# Editing a nanobody against FliL

The target is the flagellar protein FliL from Clostridium ljungdahlii.

Target sequence: MNLADEGGNRYLKVAVYLGFNDKKLTSELTAKKPIVTDAVIQILRTKKAADISAKNMNNIKLEIIQKINPMLEKGQLNNVYFTDIIIQ

Starting nanobody, numbered sequentially: DVQLVESGGGLVQAGGSLRLSCAASGFTFSSYAMYWGRQAPGKGREWVSGISADGGYTAYASSVKGRFTISRDNAKNTLYLQMNNLKPEDTALYYCVKPRYPISPGYLILFADDYWGQGTQVTVSS

Here is the predicted structure of the unmutated complex.
């Protein structure tokens, strides 16, 4: 996805894991995956490449959790993990 | 091996109804949530609806909620979309979508590549 850097020339590739403990949430999250994915994309697209750093990742994870949890009926996310981060 | 074959599209007047089907093969259908997506002419792909692996939970884009109903028959490996009160803005190529990974308790993976079928055309005249 393209980042908010000036010129629109920075691209983020990432795998995002949404972690939760409540088994009832499994069905809800899998059915809502596209809406949840869109919400995460909207957040990440507001970031510049410099914002994708070890210092800021916890803030980004919290922003994701705060955006998604109100959408959920059967439980809440308890963590977010980023893997395979590549900025081009 | 993964095959998703959509059918049931066609030309319909505004206010009309269509029922789409997706025949799935090459994977354990009952282990996966399934989705309907669409692509209008000159636009990007957009999500329409999703259903959990066992059919117990459904979700809809706001633009179709109350008009479209997703369902599945795991014995027949078939996904359905009932579309009622169709509008011209519903005109699109409709795709059956399989996520890359089966359901996993405790986490959901985003941004993995999904499988998309060939699509069935729905055209709604005004």
């Amino acid at each position: 996805m393209n980042l908010a850097d000036e010129g629109g020339n920075r691209y983020l590739k990432v795998a995002v894991y949404l972690g939760f403990n409540d088994k009832k949430l499994t069905s809800e999250l899998t059915a809502k995956k596209p809406i949840v994915t869109d919400a995460v994309i909207q957040i990440l697209r507001t970031k510049k490449a410099a914002d994708i750093s070890a210092k800021n990742m916890n803030n980004i994870k919290l922003e994701i959790i705060q955006k998604i949890n109100p959408m959920l009926e059967k439980g809440q996310l308890n963590n977010v993990y980023f893997t395979d981060i590549i900025i081009q | 091996d993964v095959q998703l074959v959509e059918s049931g599209g066609g030309l319909v007047q505004a206010g009309g109804s269509l029922r789409l089907s997706c025949a799935a093969s090459g994977f354990t259908f009952s282990s996966y949530a399934m989705y309907w997506g669409r692509q209008a002419p000159g636009k990007g792909r957009e999500w329409v609806s999703g259903i959990s692996a066992d059919g117990g939970y459904t979700a809809y884009a706001s633009s179709v909620k109350g008009r479209f109903t997703i369902s599945r028959d795991n014995a027949k490996n078939t996904l359905y979309l009932q579309m009622n009160n169709l509008k011209p803005e519903d005109t699109a190529l409709y795709y059956c979508v399989k996520p890359r990974y089966p359901i996993s308790p405790g986490y959901l993976i985003l941004f993995a590549d999904d499988y998309w079928g060939q699509g069935t055309q729905v055209t709604v005249s005004s």

All structures and binding effects described here are computed, not measured.

## 1. P105→D/I109→L

In the binder's CDR3, P105 grazes target T26 and I109 rests against target Y17. What do aspartate and leucine do in their places?

Result: Predicted binding is stronger, and this variant becomes the baseline, the design to beat. D105 hydrogen-bonds to T26 and meets target K23, while L109 keeps the Y17 contact. An acid near lysine may explain the gain, but neither edit is tested alone.

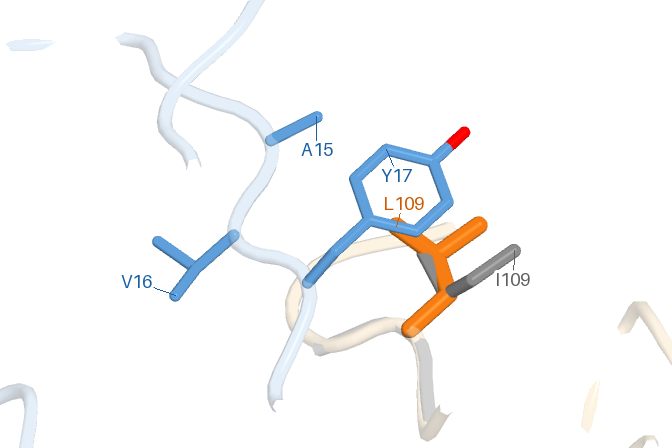
I109→L beside target A15, V16 and Y17, with the old side chain gray, the new one orange and target residues blue. Dashes in these pictures mark polar contacts in a single prediction; only those that persist from model to model count as bonds in the text.

## 2. Y107→L/L108→E

Binder Y107 touches target Y17. Its CDR3 neighbor L108 forms a backbone hydrogen bond with target L18 and lies against L18, L29 and K33. How do leucine and glutamate compare?

Result: The variant ranks far worse and cannot be placed reliably on FliL. Burying a charge beside leucines is probably costly, though losing the tyrosine ring may also matter.

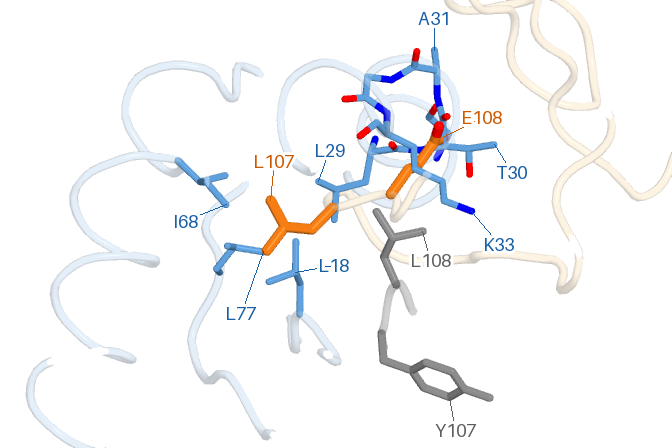
Y107→L/L108→E laid onto the earlier pose, near target L18, L29 and K33.

## 3. S104→D/F111→K

In CDR3, S104 skims target F20 and T26, while F111 nestles among target M1, V16, T37, V40 and I41. What if both become charged?

Result: Predicted binding is much weaker, with no dependable pose. Lysine probably suits that largely hydrophobic patch poorly, although the aspartate could share the blame.

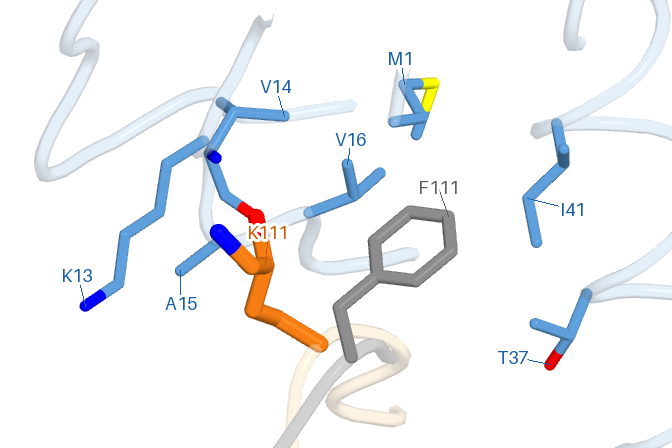
F111→K with target M1, V16, T37 and I41.

## 4. Y35→L/G50→M

CDR1's Y35 hydrogen-bonds to the backbone of target T30 and leans on K33 and P34. CDR2's G50 just reaches target A31. What follows from leucine and methionine here?

Result: The predicted effect is strongly negative. The binder shifts, leaving L35 without a steady contact and M50 brushing target T26. Both the lost tyrosine and the added bulk at 50 could displace it.

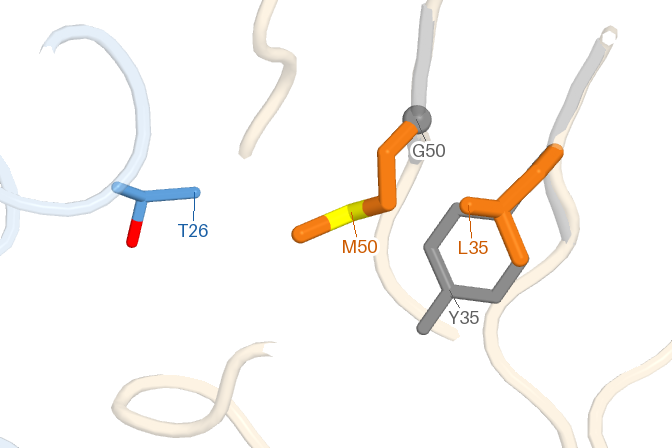
Y35→L/G50→M with target T26, the old binder laid onto the new pose.

## 5. S52→V

CDR2's S52 sits against target S27. How does valine fare there?

Result: It ranks worse. V52 touches target S27 and T30, but binder A33 loses T30 and binder Y57 trades target K74 for A31. The contacts give no clear cause; a small polar side chain may better suit this polar spot.

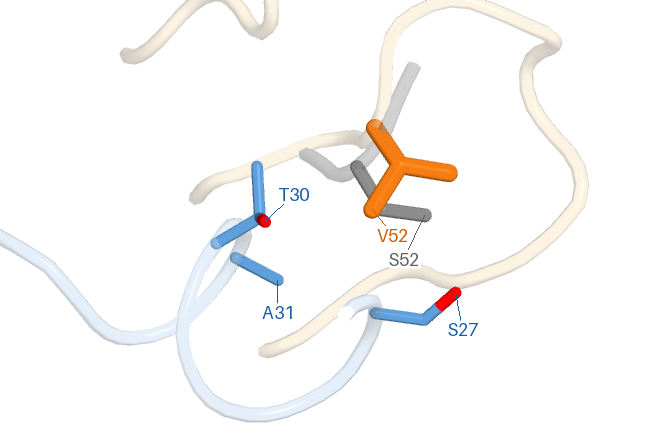
S52→V beside target S27, T30 and A31.

## 6. G50→Y

Binder G50 makes only glancing contact with target A31. What does a tyrosine ring do here?

Result: The edit is predicted to weaken binding greatly, and the pose becomes uncertain. As with methionine in variant 4, there may be too little room.

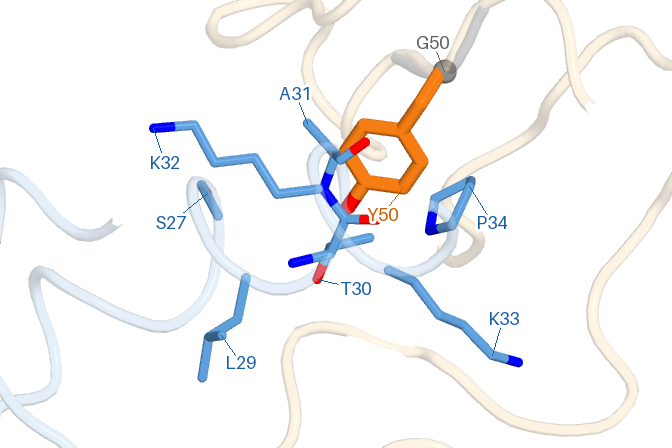
G50→Y laid onto the earlier pose, near target T30, A31 and P34.

## 7. A59→L

CDR2's A59 touches target K32. What happens when it grows into leucine?

Result: Predicted binding is far weaker, and no reliable arrangement emerges. The larger side chain plausibly crowds the target helix.

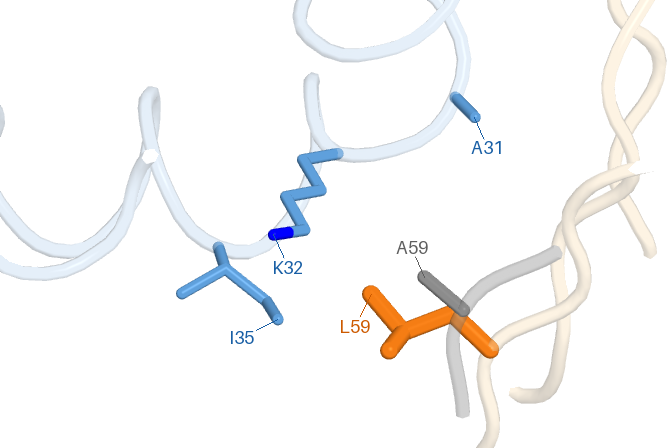
A59→L with target A31, K32 and I35.

## 8. Y35→W/F111→V

Binder Y35 bonds to the backbone of target T30, and binder F111 fills the patch around target V16, V40 and I41. What if the first grows and the second shrinks?

Result: The pair ranks far worse. W35 keeps the hydrogen bond and the contacts with target K33 and P34, whereas V111 reaches only target A15. The emptied patch is the likelier cause, though the edits are not separated.

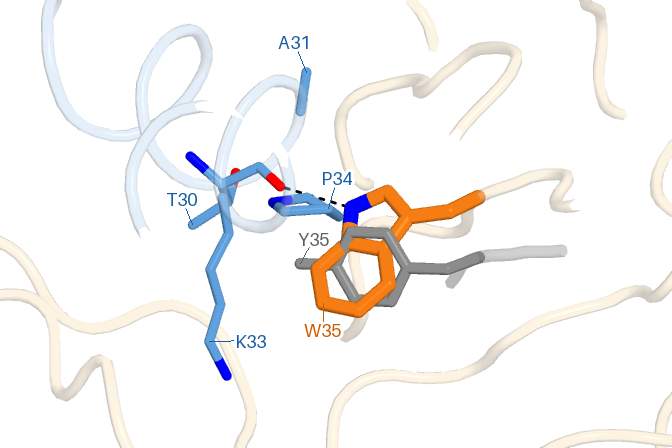
Y35→W beside target T30, A31, K33 and P34.

## 9. L109→P

Binder L109 lies against target Y17, between two CDR3 residues that hydrogen-bond to the target's backbone. How does proline compare?

Result: Predicted binding is about the same, so the baseline keeps leucine. P109 still touches Y17, which may be enough in this setting.

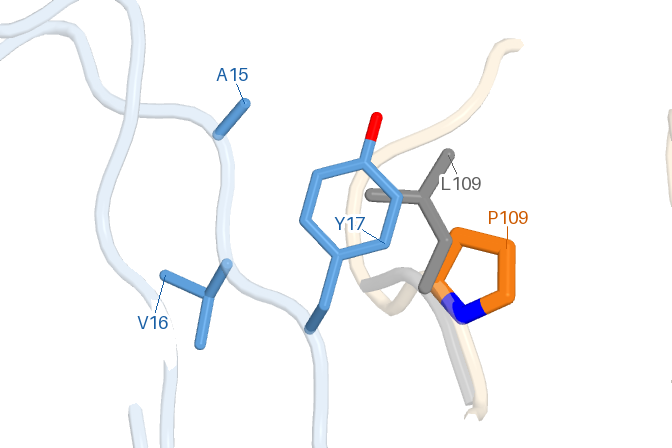
L109→P with target A15, V16 and Y17.

## 10. P99→D

CDR3's P99 lightly brushes target K33. What does an acidic side chain do there?

Result: The edit is predicted to strengthen binding and joins the baseline. D99 forms a salt bridge with K33, the likely source of the gain. Binder W47 also picks up target K33 and T37, although binder D105 loses its hydrogen bond to target T26.

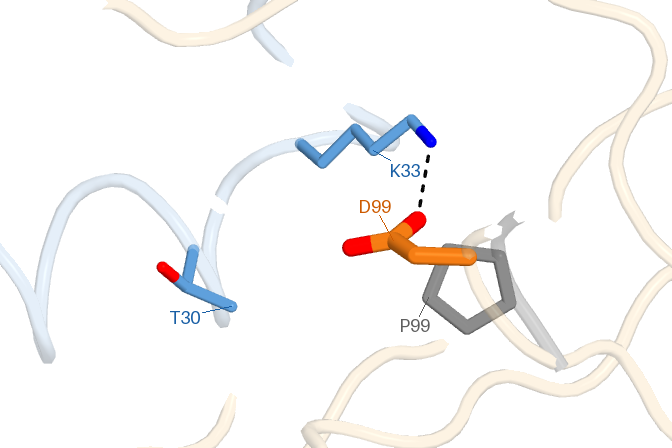
P99→D beside target T30 and K33.

## 11. Y35→N

Binder Y35 contacts target T30, K33 and P34 and bonds to the T30 backbone. What if asparagine takes over?

Result: The predicted effect is sharply negative, with no trustworthy pose. This lone edit shows that the position matters, probably because a short amide cannot match the ring's reach or packing surface.

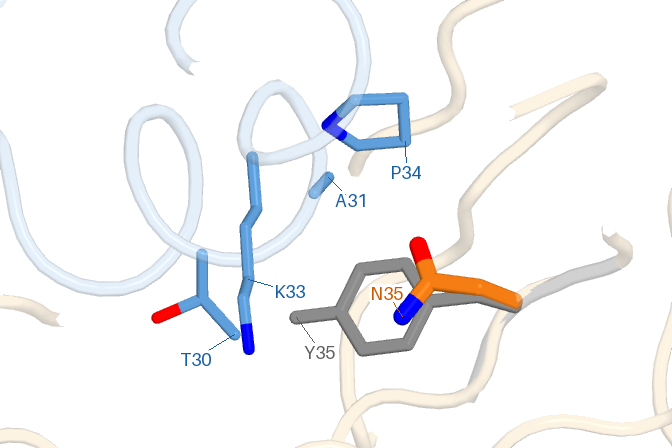
Y35→N laid onto the earlier pose, near target T30, A31, K33 and P34.

## 12. L109→P

Binder L109 still rests on target Y17. How does proline fare now that the baseline carries D99?

Result: This time it ranks worse, although the Y17 contact persists. The contacts do not explain the difference from variant 9, but an edit's effect may depend on the rest of the loop.

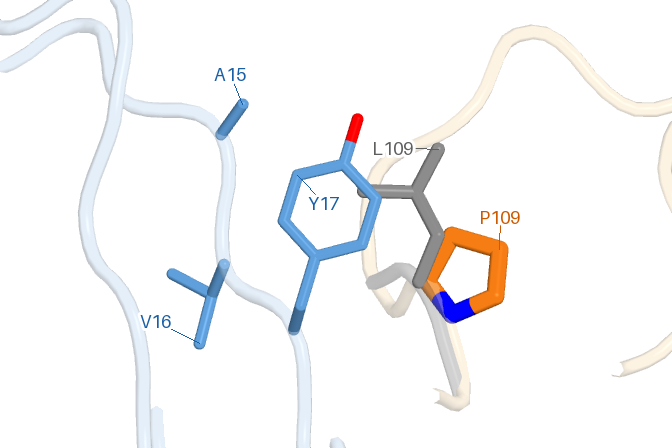
L109→P beside target A15, V16 and Y17.

## 13. L109→W

What if binder L109 gives way to tryptophan, setting a large ring against target Y17?

Result: Predicted binding is much weaker. W109 touches Y17, but binder Y107 loses target G19 and Y81, and binder L110 loses target K33. The bulk may unsettle its neighbors along the loop.

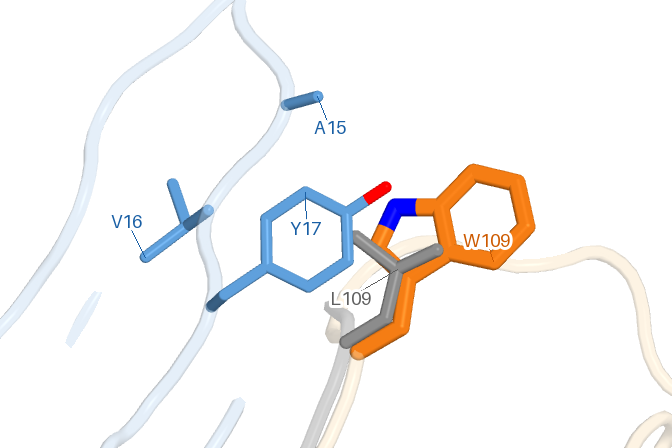
L109→W with target A15, V16 and Y17.

## 14. Y35→G/G106→L

Binder Y35 lies against target T30, K33 and P34, while CDR3's G106 shares a backbone hydrogen bond with target F20. What comes of removing one side chain and adding another?

Result: The variant ranks far worse, and its placement is unresolved. Given variant 11, losing the tyrosine could suffice, so the cost of leucine at 106 is unknown.

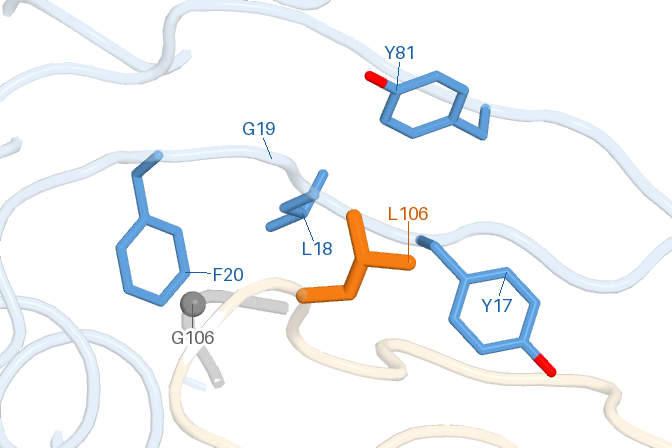
G106→L near target Y17, G19, F20 and Y81.

## 15. I103→E

CDR3's I103 touches target F20, T26 and T30. How does glutamate do in place of this hydrophobic residue?

Result: The predicted effect is positive, and the edit is carried forward. E103 keeps both threonine contacts and leaves F20, while binder Y57 gains a hydrogen bond to target E28 and contact with K32. Glutamate may better suit this polar helix face, though it forms no salt bridge.

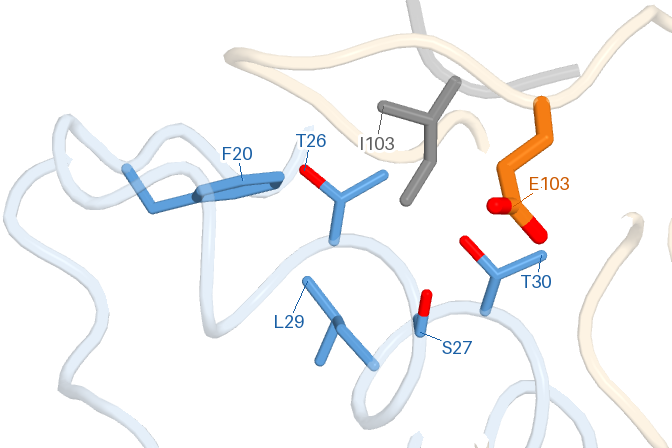
I103→E beside target F20, T26 and T30.

## 16. Y35→H/Y107→I

Binder Y35 bonds to target T30 and touches A31, K33 and P34, while binder Y107 meets target Y17. What do histidine and isoleucine change?

Result: Together they are predicted to weaken binding. H35 retains A31 and P34 but loses K33 and the hydrogen bond, whereas I107 still meets Y17. Histidine's shorter reach is a plausible cause, though I107 may contribute.

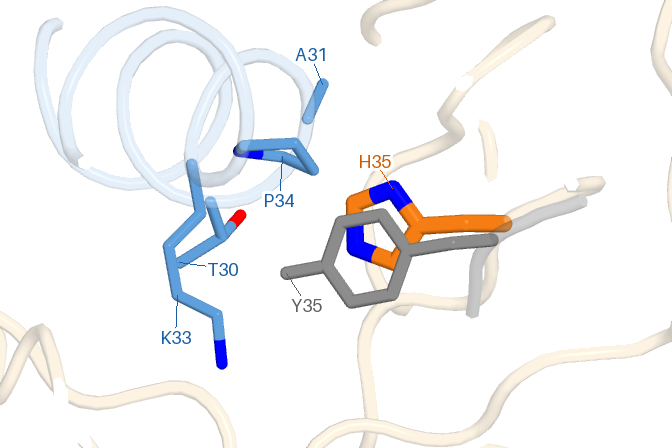
Y35→H with target T30, A31, K33 and P34.

## What does FliL want from a binder?

The best design is variant 15, which carries P99→D/I103→E/P105→D/I109→L. It ranks far better than the start, and its interface is predicted with confidence.

Final sequence: DVQLVESGGGLVQAGGSLRLSCAASGFTFSSYAMYWGRQAPGKGREWVSGISADGGYTAYASSVKGRFTISRDNAKNTLYLQMNNLKPEDTALYYCVKDRYPESDGYLLLFADDYWGQGTQVTVSS

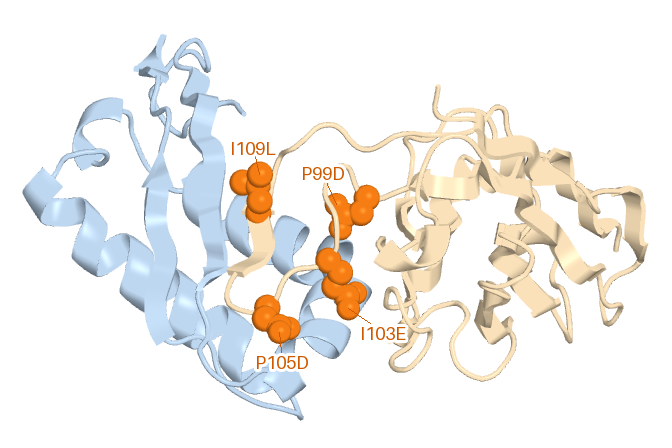
The final complex, with the target pale blue, the binder pale orange and side chains that differ from the start as orange spheres.

The predictions favor a CDR3 that runs along the target's strand, with binder G106, L108 and L110 making backbone hydrogen bonds to target F20, L18 and V16. They favor hydrophobic side chains at binder 108, 110 and 111, with phenylalanine spanning the patch around target V40 and I41. Leucine serves at 109.

Facing the target's helices, they favor acidic binder residues: D99 joins D114 at target K33, E103 lies by target T26 and T30, and D105, tested only alongside L109, sits by target K23 and T26. Binder 35 is best left as tyrosine, which supplies both ring packing and a hydrogen bond. Binder W47 and Y57 also carry the modelled interface but are never edited.

The predictions disfavor bulk at binder 50 and 59, valine at 52, and tryptophan at 109, where proline is neutral at best. On the evidence of paired edits, they also disfavor charge at 108 or 111 and a small side chain at 111.